Reading a nanobody interface with an Hpt domain

The surface covered by this nanobody is mostly helical. It includes nonpolar side chains of phenylalanine, leucine and valine, mixed with polar and charged ones, and a few loop residues. It belongs to the target, an Hpt domain-containing protein from Eubacteriales. All structures and binding changes described here come from computation, not from experiment.

Target sequence: MTAKEFYETIGQNYEEVLERLAGSEALVLKFLKKFSTDKTYAALEEAMAEGEAEMIFRQAHTLKGVAANLGLKPLFEHTQVLVEITRHGGTEGIQEAFSKIKADYEEMIRLIDQVE

Starting nanobody: EVQLLESGGGLVQPGGSLRLSCAASGRTSSIESMGWFRQAPGKGREFVATILLDFGIPYYGDSVKGRFTISRDNSKNTAYLQMNSLRAEDTAVYYCAAVTHAFLFGRDPEDVNYWGQGTQVTVSS

A model of the two together, with the target as the first chain:
């Protein structure tokens, strides 16, 4: 599928992302494909296994920024929840918040693999 | 590590112009974007502008759009901020910022990896 069809499939605004990347369809595609190799999710997963709120905060905050800039709204919203839990050292509810991030991330990777 | 060295601040009248420079040294190949934040007394750091170094794509804060222009010279590892039509509200310490993550663009101070020392810009009659 095209990058435009990808955004239509996830119900998000392709034109907003396109404009953010200077109207370049090639850059939108390049950044979507870079998302599949970005190590932030794996680093968040490792931080979750350690249970350290500061490390979880850092990785979740990075993943939130990535999702915002790529227009991946469900992933952005769910990472925002985890960011706010951990911002000041909290850990209550982090497993539930992370399970939603994981589901979004895995779906985004699956769809992005079909983008050409 | 990366070090950021700023220059170009000063005192200017309303409506005037200044040009800021930020030169990066050290592990400069790790830098994905460079830009500026500013801090007025008693306030947090406000996003001013950033540029994606590889692509030359600029982003601006709403308060400076149309008046400020960010550019870069990758051969010198340097970013430039041309500030035109300056107002009293632009008075602040301006901090150069560098971000090493490809997707973050450098619009949130919590995403910044390296900060410059700050340079004072004062706009007054």
């Amino acid at each position: 599928m095209t990058a435009k069809e990808f955004y239509e499939t996830i119900g998000q605004n392709y034109e907003e992302v396109l404009e953010r990347l200077a109207g370049s369809e090639a850059l939108v595609l390049k950044f979507l494909k870079k998302f599949s190799t970005d190590k932030t999710y794996a680093a968040l997963e490792e931080a979750m296994a350690e249970g350290e709120a500061e490390m979880i905060f850092r990785q979740a905050h990075t993943l939130k920024g990535v999702a915002a800039n790529l227009g991946l709204k469900p992933l952005f919203e769910h990472t925002q929840v985890l960011v706010e839990i951990t911002r000041h050292g909290g850990t209550e509810g982090i497993q539930e918040a992370f399970s939603k991030i994981k589901a979004d991330y895995e779906e985004m990777i699956r769809l992005i693999d079909q983008v050409e | 590590e990366v070090q950021l060295l700023e220059s170009g601040g000063g005192l200017v009248q309303p409506g005037g112009s200044l040009r800021l420079s930020c030169a990066a040294s050290g592990r400069t190949s790790s830098i994905e974007s460079m830009g500026w934040f500013r801090q007025a007394p008693g306030k947090g750091r406000e996003f001013v502008a950033t540029i994606l170094l590889d692509f030359g794509i600029p982003y601006y804060g709403d308060s400076v759009k149309g008046r400020f222009t960010i550019s870069r010279d990758n051969s010198k590892n340097t970013a430039y901020l041309q500030m035109n039509s300056l107002r009293a509200e632009d008075t602040a310490v301006y901090y150069c910022a560098a971000v090493t993550h490809a997707f973050l663009f450098g619009r949130d101070p919590e995403d910044v990896n390296y900060w410059g020392q700050g340079t004072q810009v004062t706009v007054s009659s």

Residues are numbered sequentially along each chain, not by an antibody scheme. The binder reaches the target through its CDR2 and CDR3 loops. Each round makes one substitution in the working design, the best so far, and is judged against it.

Problem: What happens when the binder's Phe103, in CDR3, changes to Tyr?

Solution: Predicted binding is reduced. Phe103 sits among the target's Phe31, Lys34, Phe35, Asp38, Val66 and Leu70. Tyrosine keeps most of this packing and adds hydrogen bonds to the backbone of Phe31 and Phe35. These apparently do not repay the cost of fitting a hydroxyl into a largely nonpolar pocket, and Phe103 stays.

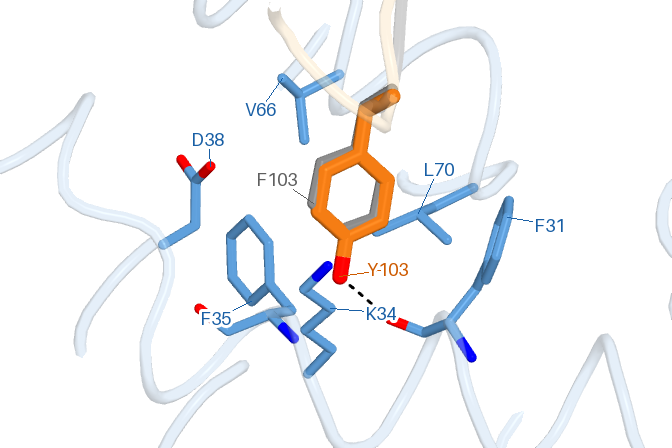
Phe103 to Tyr, with the old side chain gray, the new one orange, and target residues including Phe31, Phe35 and Val66 blue. Each close-up shows one of several predicted models, with close polar atoms joined by dashes; a bond that most other predictions lack is treated as absent in the text.

Problem: How does the binder respond to Phe105 to Val, further along CDR3?

Solution: It is expected to be a much weaker binder, so Phe105 remains. The ring lies against the target's Arg20, Phe31 and Asn69, whereas valine cannot be placed with confidence. A short, branched side chain probably cannot span that surface.

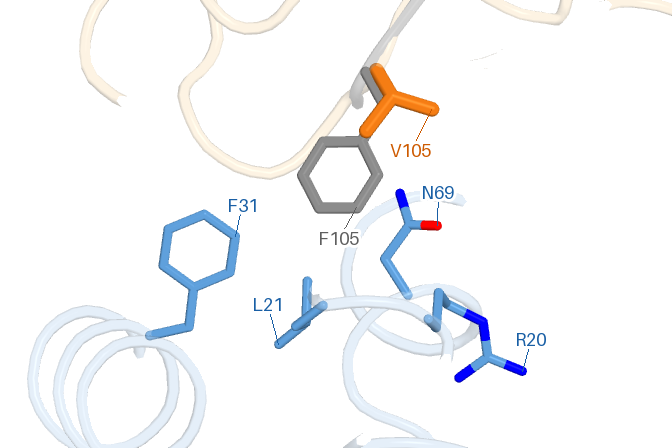
Phe105 to Val, beside the target's Arg20, Leu21, Phe31 and Asn69.

Problem: What is the effect of Glu110 to Leu in the binder's CDR3?

Solution: The predicted effect is positive, and Leu110 enters the working design. Glutamate forms a salt bridge with the target's Arg87 and both touches and hydrogen-bonds to His61. Leucine keeps only the packing on His61. Elsewhere, binder Ala102 and Asp108 gain contact with target Lys34 and His61, respectively, while binder Arg107 loses its hydrogen bond to Asn69. A nonpolar cover for His61 may be worth more than polar bonds that compete with water.

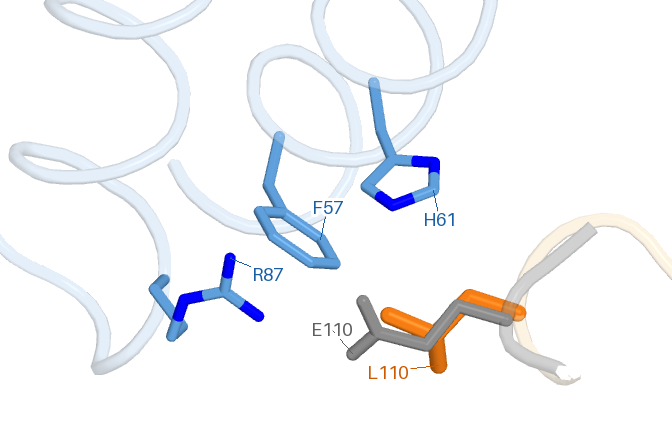
Glu110 to Leu, with the target's Phe57, His61 and Arg87.

Problem: In the binder's CDR2, what does Phe55 to Tyr do?

Solution: It is predicted to strengthen binding and is carried forward. The ring still rests on the target's Leu27 and Phe31, and the new hydroxyl hydrogen-bonds to Lys30, although binder Ala102 loses contact with Lys34. The added bond may help, but it does not persist in later models, so this explanation is tentative.

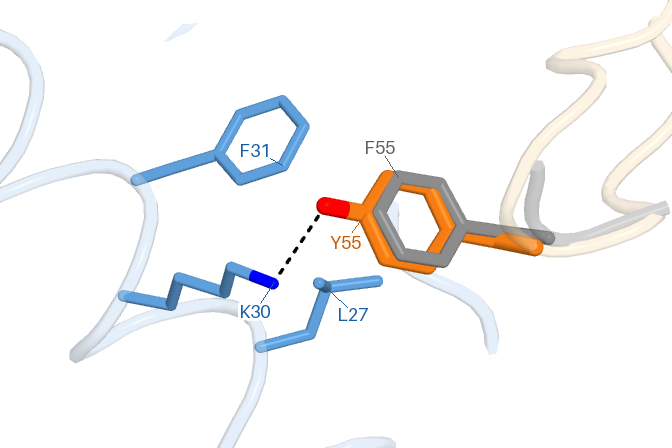
Phe55 to Tyr, near the target's Leu27, Lys30 and Phe31.

Problem: How does Ile57 to Trp, in the same loop, fare?

Solution: It underperforms badly in silico and is discarded. Isoleucine contacts the target's loop residues Leu21 and Ala22. Tryptophan retains only Ala22, and binder Phe105 loses contact with target Arg20. The bulky ring seems to fit poorly and disturb nearby packing.

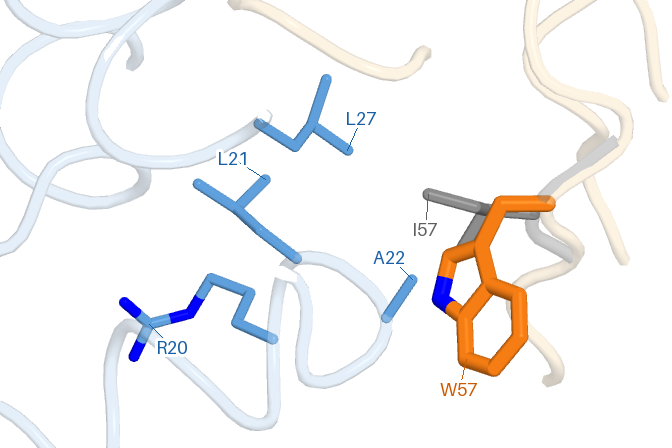
Ile57 to Trp, with the target's Arg20, Leu21, Ala22 and Leu27.

Problem: What follows from the binder substitution Phe105 to Gln?

Solution: The predicted effect is negative, so phenylalanine stays. In the working design it touches the target's Arg20, Leu21, Phe31 and Asn69, while glutamine reaches only Asn69. The neighbouring binder Leu104 also loses its contact with Thr62 and its backbone hydrogen bond to Asn69. Together with the valine round, this suggests a need for a broad nonpolar face.

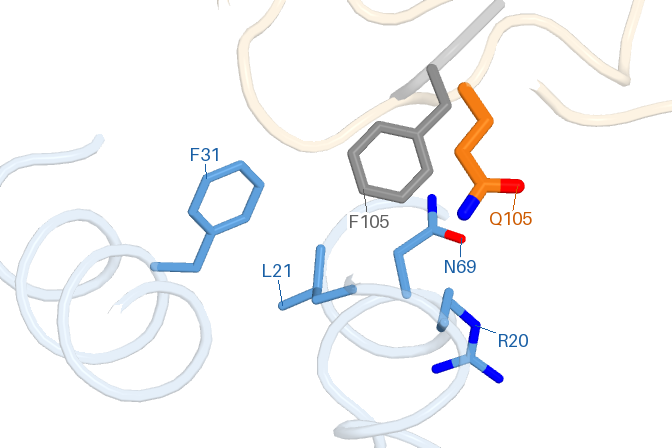
Phe105 to Gln, among the target's Arg20, Leu21, Phe31 and Asn69.

Problem: What does the pocket make of the binder's Phe103 to Leu?

Solution: Predicted binding is improved, and Leu103 joins the working design. Leucine gives up the target's Leu70 but keeps the other pocket contacts and the backbone hydrogen bond to Asn69. Binder Leu104 gains contact with target Val66 and loses its own backbone bond to Asn69. The pocket apparently needs no aromatic ring, and a smaller hydrophobic group may settle into it more easily.

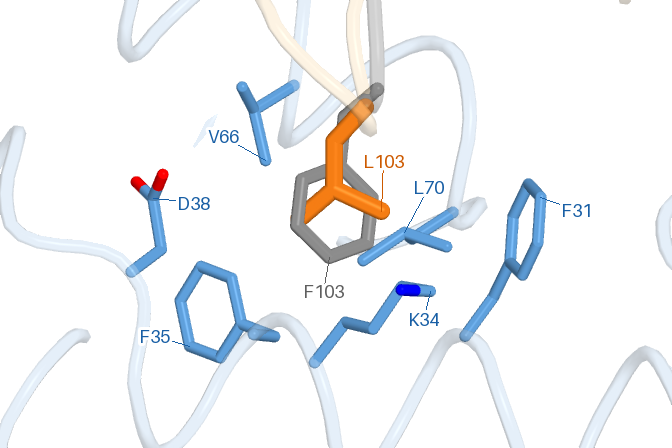
Phe103 to Leu, surrounded by the target's Phe31, Lys34, Phe35, Asp38, Val66 and Leu70.

Problem: What comes of Tyr55 to Trp in the binder's CDR2?

Solution: Predicted binding is essentially unchanged, and Tyr55 is retained. Tryptophan keeps the target's Leu27 and Phe31 and extends over Lys30 and Lys34, while binder Leu104 regains its backbone bond to Asn69. There appears to be room for a larger ring, but the extra contact brings no clear benefit.

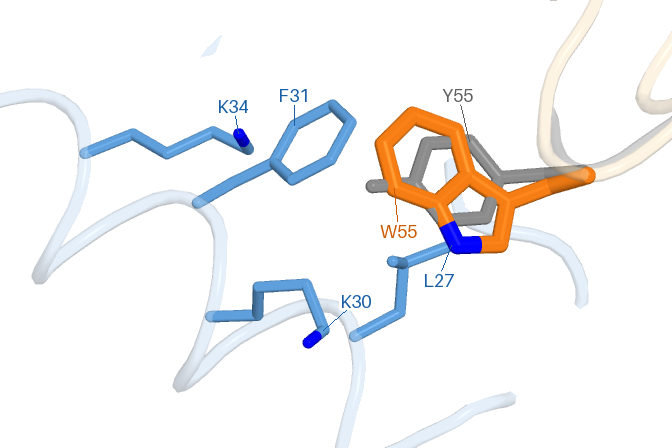
Tyr55 to Trp, alongside the target's Leu27, Lys30, Phe31 and Lys34.

Problem: How does the binder do with Ile57 to Thr?

Solution: It is expected to be a weaker binder, so Ile57 stays. Where isoleucine packs against the target's Leu21 and Ala22, threonine only grazes Ala22 and Leu27. Binder Tyr55 gains contact with Lys30, but binder Phe105 loses Arg20. Threonine is probably too small and polar for this patch.

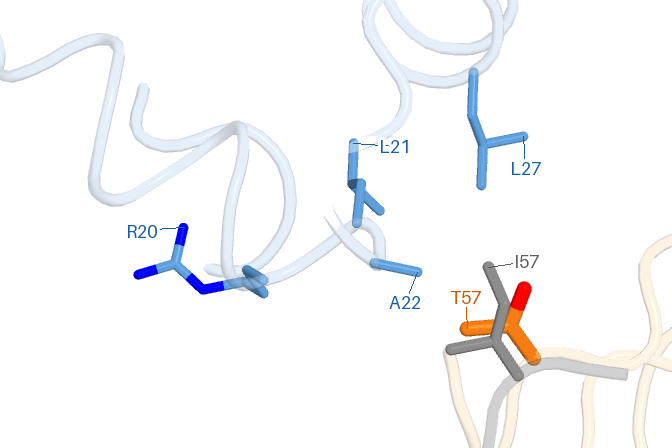
Ile57 to Thr, near the target's Arg20, Leu21, Ala22 and Leu27.

Problem: What is the result of His101 to Arg in the binder's CDR3?

Solution: This substitution is predicted to weaken binding and is dropped. Histidine hydrogen-bonds to the target's Asp38 and Thr40. Arginine makes a salt bridge with Asp38 and still bonds to Thr40, and binder Leu103 gains contact with Leu70. The contacts do not explain the loss, though immobilising a long, flexible side chain may carry a cost.

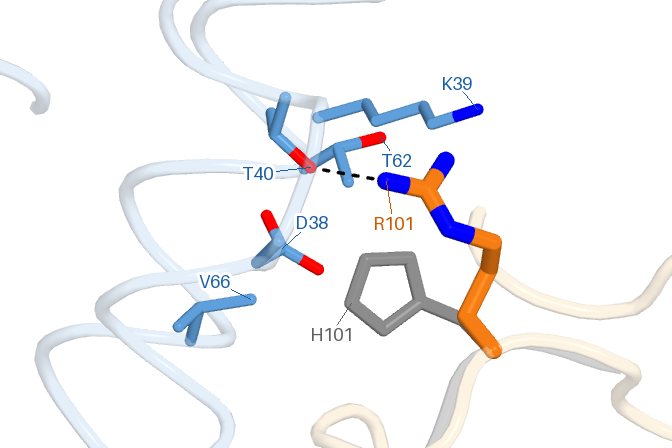
His101 to Arg, with target residues including Asp38, Thr40 and Thr62.

Problem: What does Arg107 to Tyr do in the binder's CDR3?

Solution: The predicted effect is about neutral, and Arg107 remains. In the working design, arginine again hydrogen-bonds to the target's Asn69, but it also lies near the positively charged Arg20. Tyrosine merely brushes Asn69. Losing a bond and relieving repulsion may cancel, or neither may matter much.

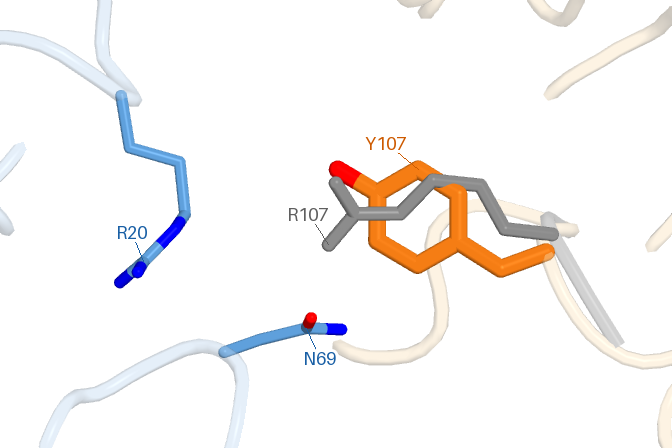
Arg107 to Tyr, beside the target's Arg20 and Asn69.

Problem: How does the binder's Leu104 to Tyr turn out?

Solution: It underperforms in silico and is set aside. This CDR3 leucine lies along a target helix, on Thr62, Gly65 and Val66. Tyrosine holds only Gly65, and binder Phe105 loses contact with Arg20. A rigid ring may follow the helix surface less well.

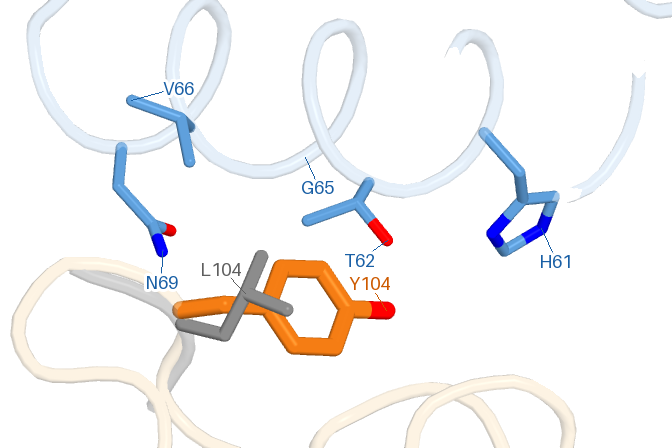
Leu104 to Tyr, with target residues including Thr62, Gly65 and Val66.

Problem: What happens with Leu103 to Ala in the binder?

Solution: Predicted binding is reduced, so Leu103 stays. Alanine still touches the target's Phe31 and Val66 but no longer reaches Lys34, Phe35 or Asp38. Its backbone bond to Asn69 survives, and binder Leu104 gains one too. The likely trouble is a partly empty pocket.

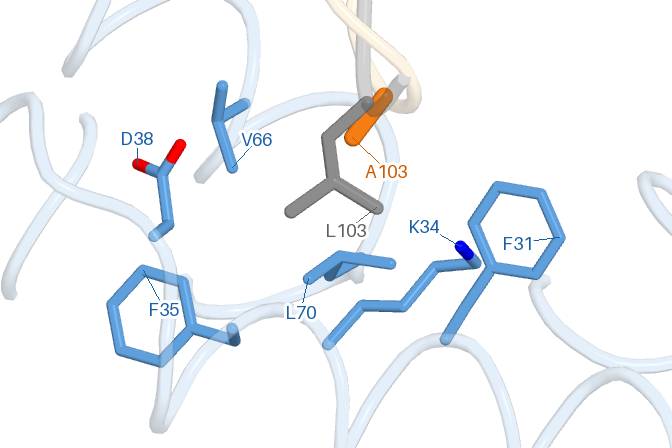
Leu103 to Ala, amid target residues including Phe31, Lys34, Phe35 and Val66.

Problem: What is the outcome of the binder substitution Leu104 to Phe?

Solution: The predicted effect is strongly negative, and leucine is kept. Phenylalanine contacts the target's Thr62 and Gly65 but loses Val66. That difference hardly explains so large a drop, although both aromatic replacements lose Val66, which hints at a shape mismatch.

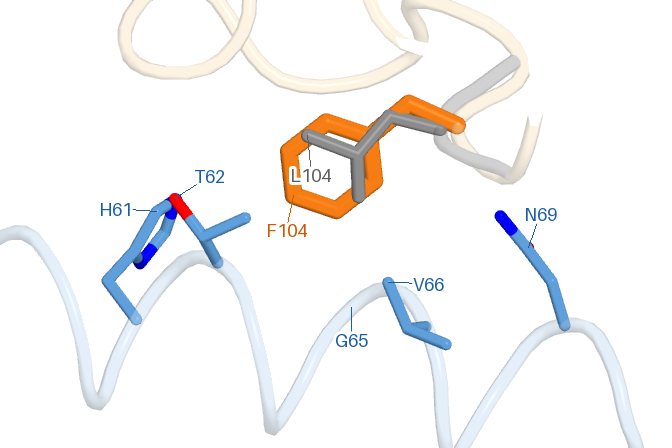
Leu104 to Phe, by the target's His61, Thr62, Gly65, Val66 and Asn69.

Problem: How does the binder respond to Arg107 to Gly?

Solution: It performs about equally in silico, and the working design keeps arginine. Glycine has neither the bond to the target's Asn69 nor the charge near Arg20, and it forms no lasting contact. Binder Leu104 also loses target Thr62. Since tyrosine and glycine are both tolerated, this side chain probably contributes little overall.

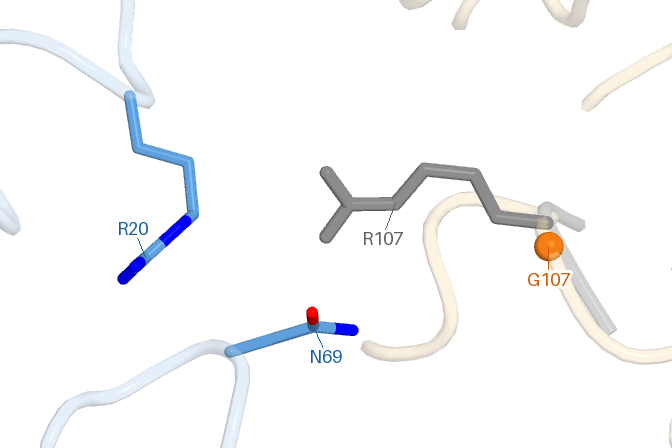
Arg107 to Gly, with the target's Arg20 and Asn69.

Problem: What does Ile57 to Pro bring to the binder's CDR2?

Solution: It is predicted to weaken binding and is not adopted. Proline keeps the target's Ala22 but loses Leu21. Binder Asp54 gains a salt bridge with Lys30, while binder Tyr55 loses Phe31. Every replacement tried at position 57 gives up Leu21, which suggests that this contact matters.

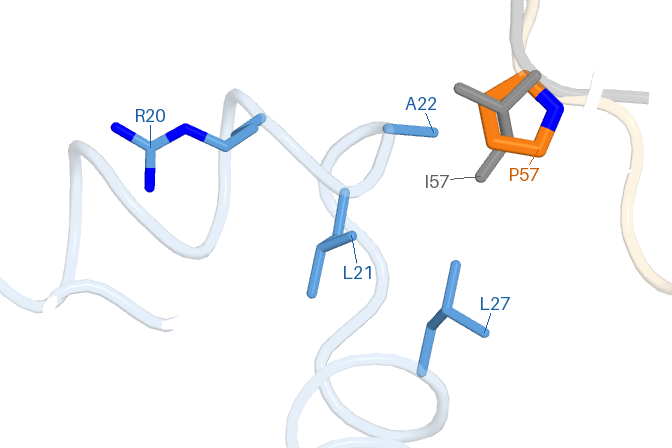
Ile57 to Pro, next to the target's Arg20, Leu21, Ala22 and Leu27.

Problem: How does the binder's His101 to Thr fare?

Solution: The variant is expected to be a weaker binder, so His101 stays. The hydrogen bonds to the target's Asp38 and Thr40 give way to faint contact with Asp38 and Thr62, and binder Ile57 loses Leu21. With threonine perhaps too short and arginine too long, histidine seems well matched to the gap.

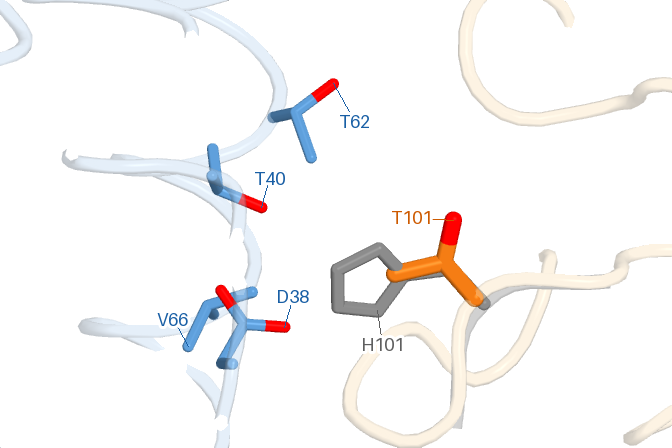
His101 to Thr, near the target's Asp38, Thr40, Thr62 and Val66.

Problem: What is the effect of Leu103 to Tyr in the binder?

Solution: Predicted binding is greatly reduced, and Leu103 is retained. Tyrosine keeps leucine's contacts, adds the target's Leu70, and hydrogen-bonds to the backbone of Phe31, Lys34 and Phe35. However, binder Tyr59 loses its packing on Arg20, binder Leu104 loses Val66, and binder Arg107 no longer lies near Arg20. As in the first round, a large, polar-tipped ring probably strains the pocket despite its extra bonds.

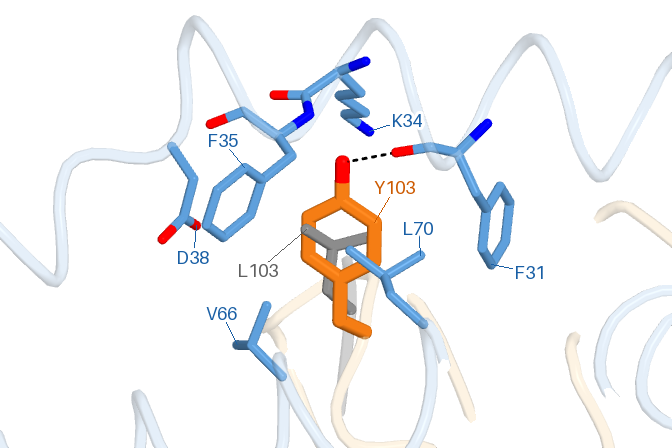
Leu103 to Tyr, among the target's Phe31, Lys34, Phe35, Asp38, Val66 and Leu70.

The best design combines Glu110 to Leu, Phe55 to Tyr and Phe103 to Leu. It far outperforms the starting nanobody in silico, and its interface is modelled with confidence.

Final nanobody: EVQLLESGGGLVQPGGSLRLSCAASGRTSSIESMGWFRQAPGKGREFVATILLDYGIPYYGDSVKGRFTISRDNSKNTAYLQMNSLRAEDTAVYYCAAVTHALLFGRDPLDVNYWGQGTQVTVSS

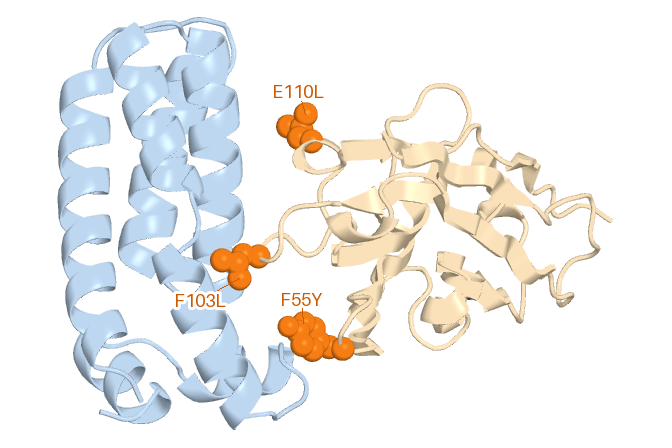
The final complex, with the target pale blue, the binder pale orange, and side chains that differ from the start as orange spheres.

The predictions favor a nonpolar core of well-fitted CDR3 side chains. Binder position 103 does best with leucine in the pocket around the target's Phe31, Phe35 and Val66. Position 104 prefers leucine against Thr62, Gly65 and Val66, and position 105 prefers phenylalanine across Arg20, Leu21, Phe31 and Asn69. In CDR2, they favor isoleucine at 57 against the target's Leu21 and Ala22, and tyrosine or tryptophan at 55 over Leu27 and Phe31.

Around this core, the predictions favor histidine at binder position 101 for the target's Asp38 and Thr40, and leucine over glutamate at 110 beside His61, while 107 is permissive. They argue against tyrosine or alanine at 103, aromatic rings at 104, smaller or polar groups at 105, and bulky, polar or proline replacements at 57. On this surface, an added hydrogen bond or salt bridge is not expected to make up for a side chain that fits poorly.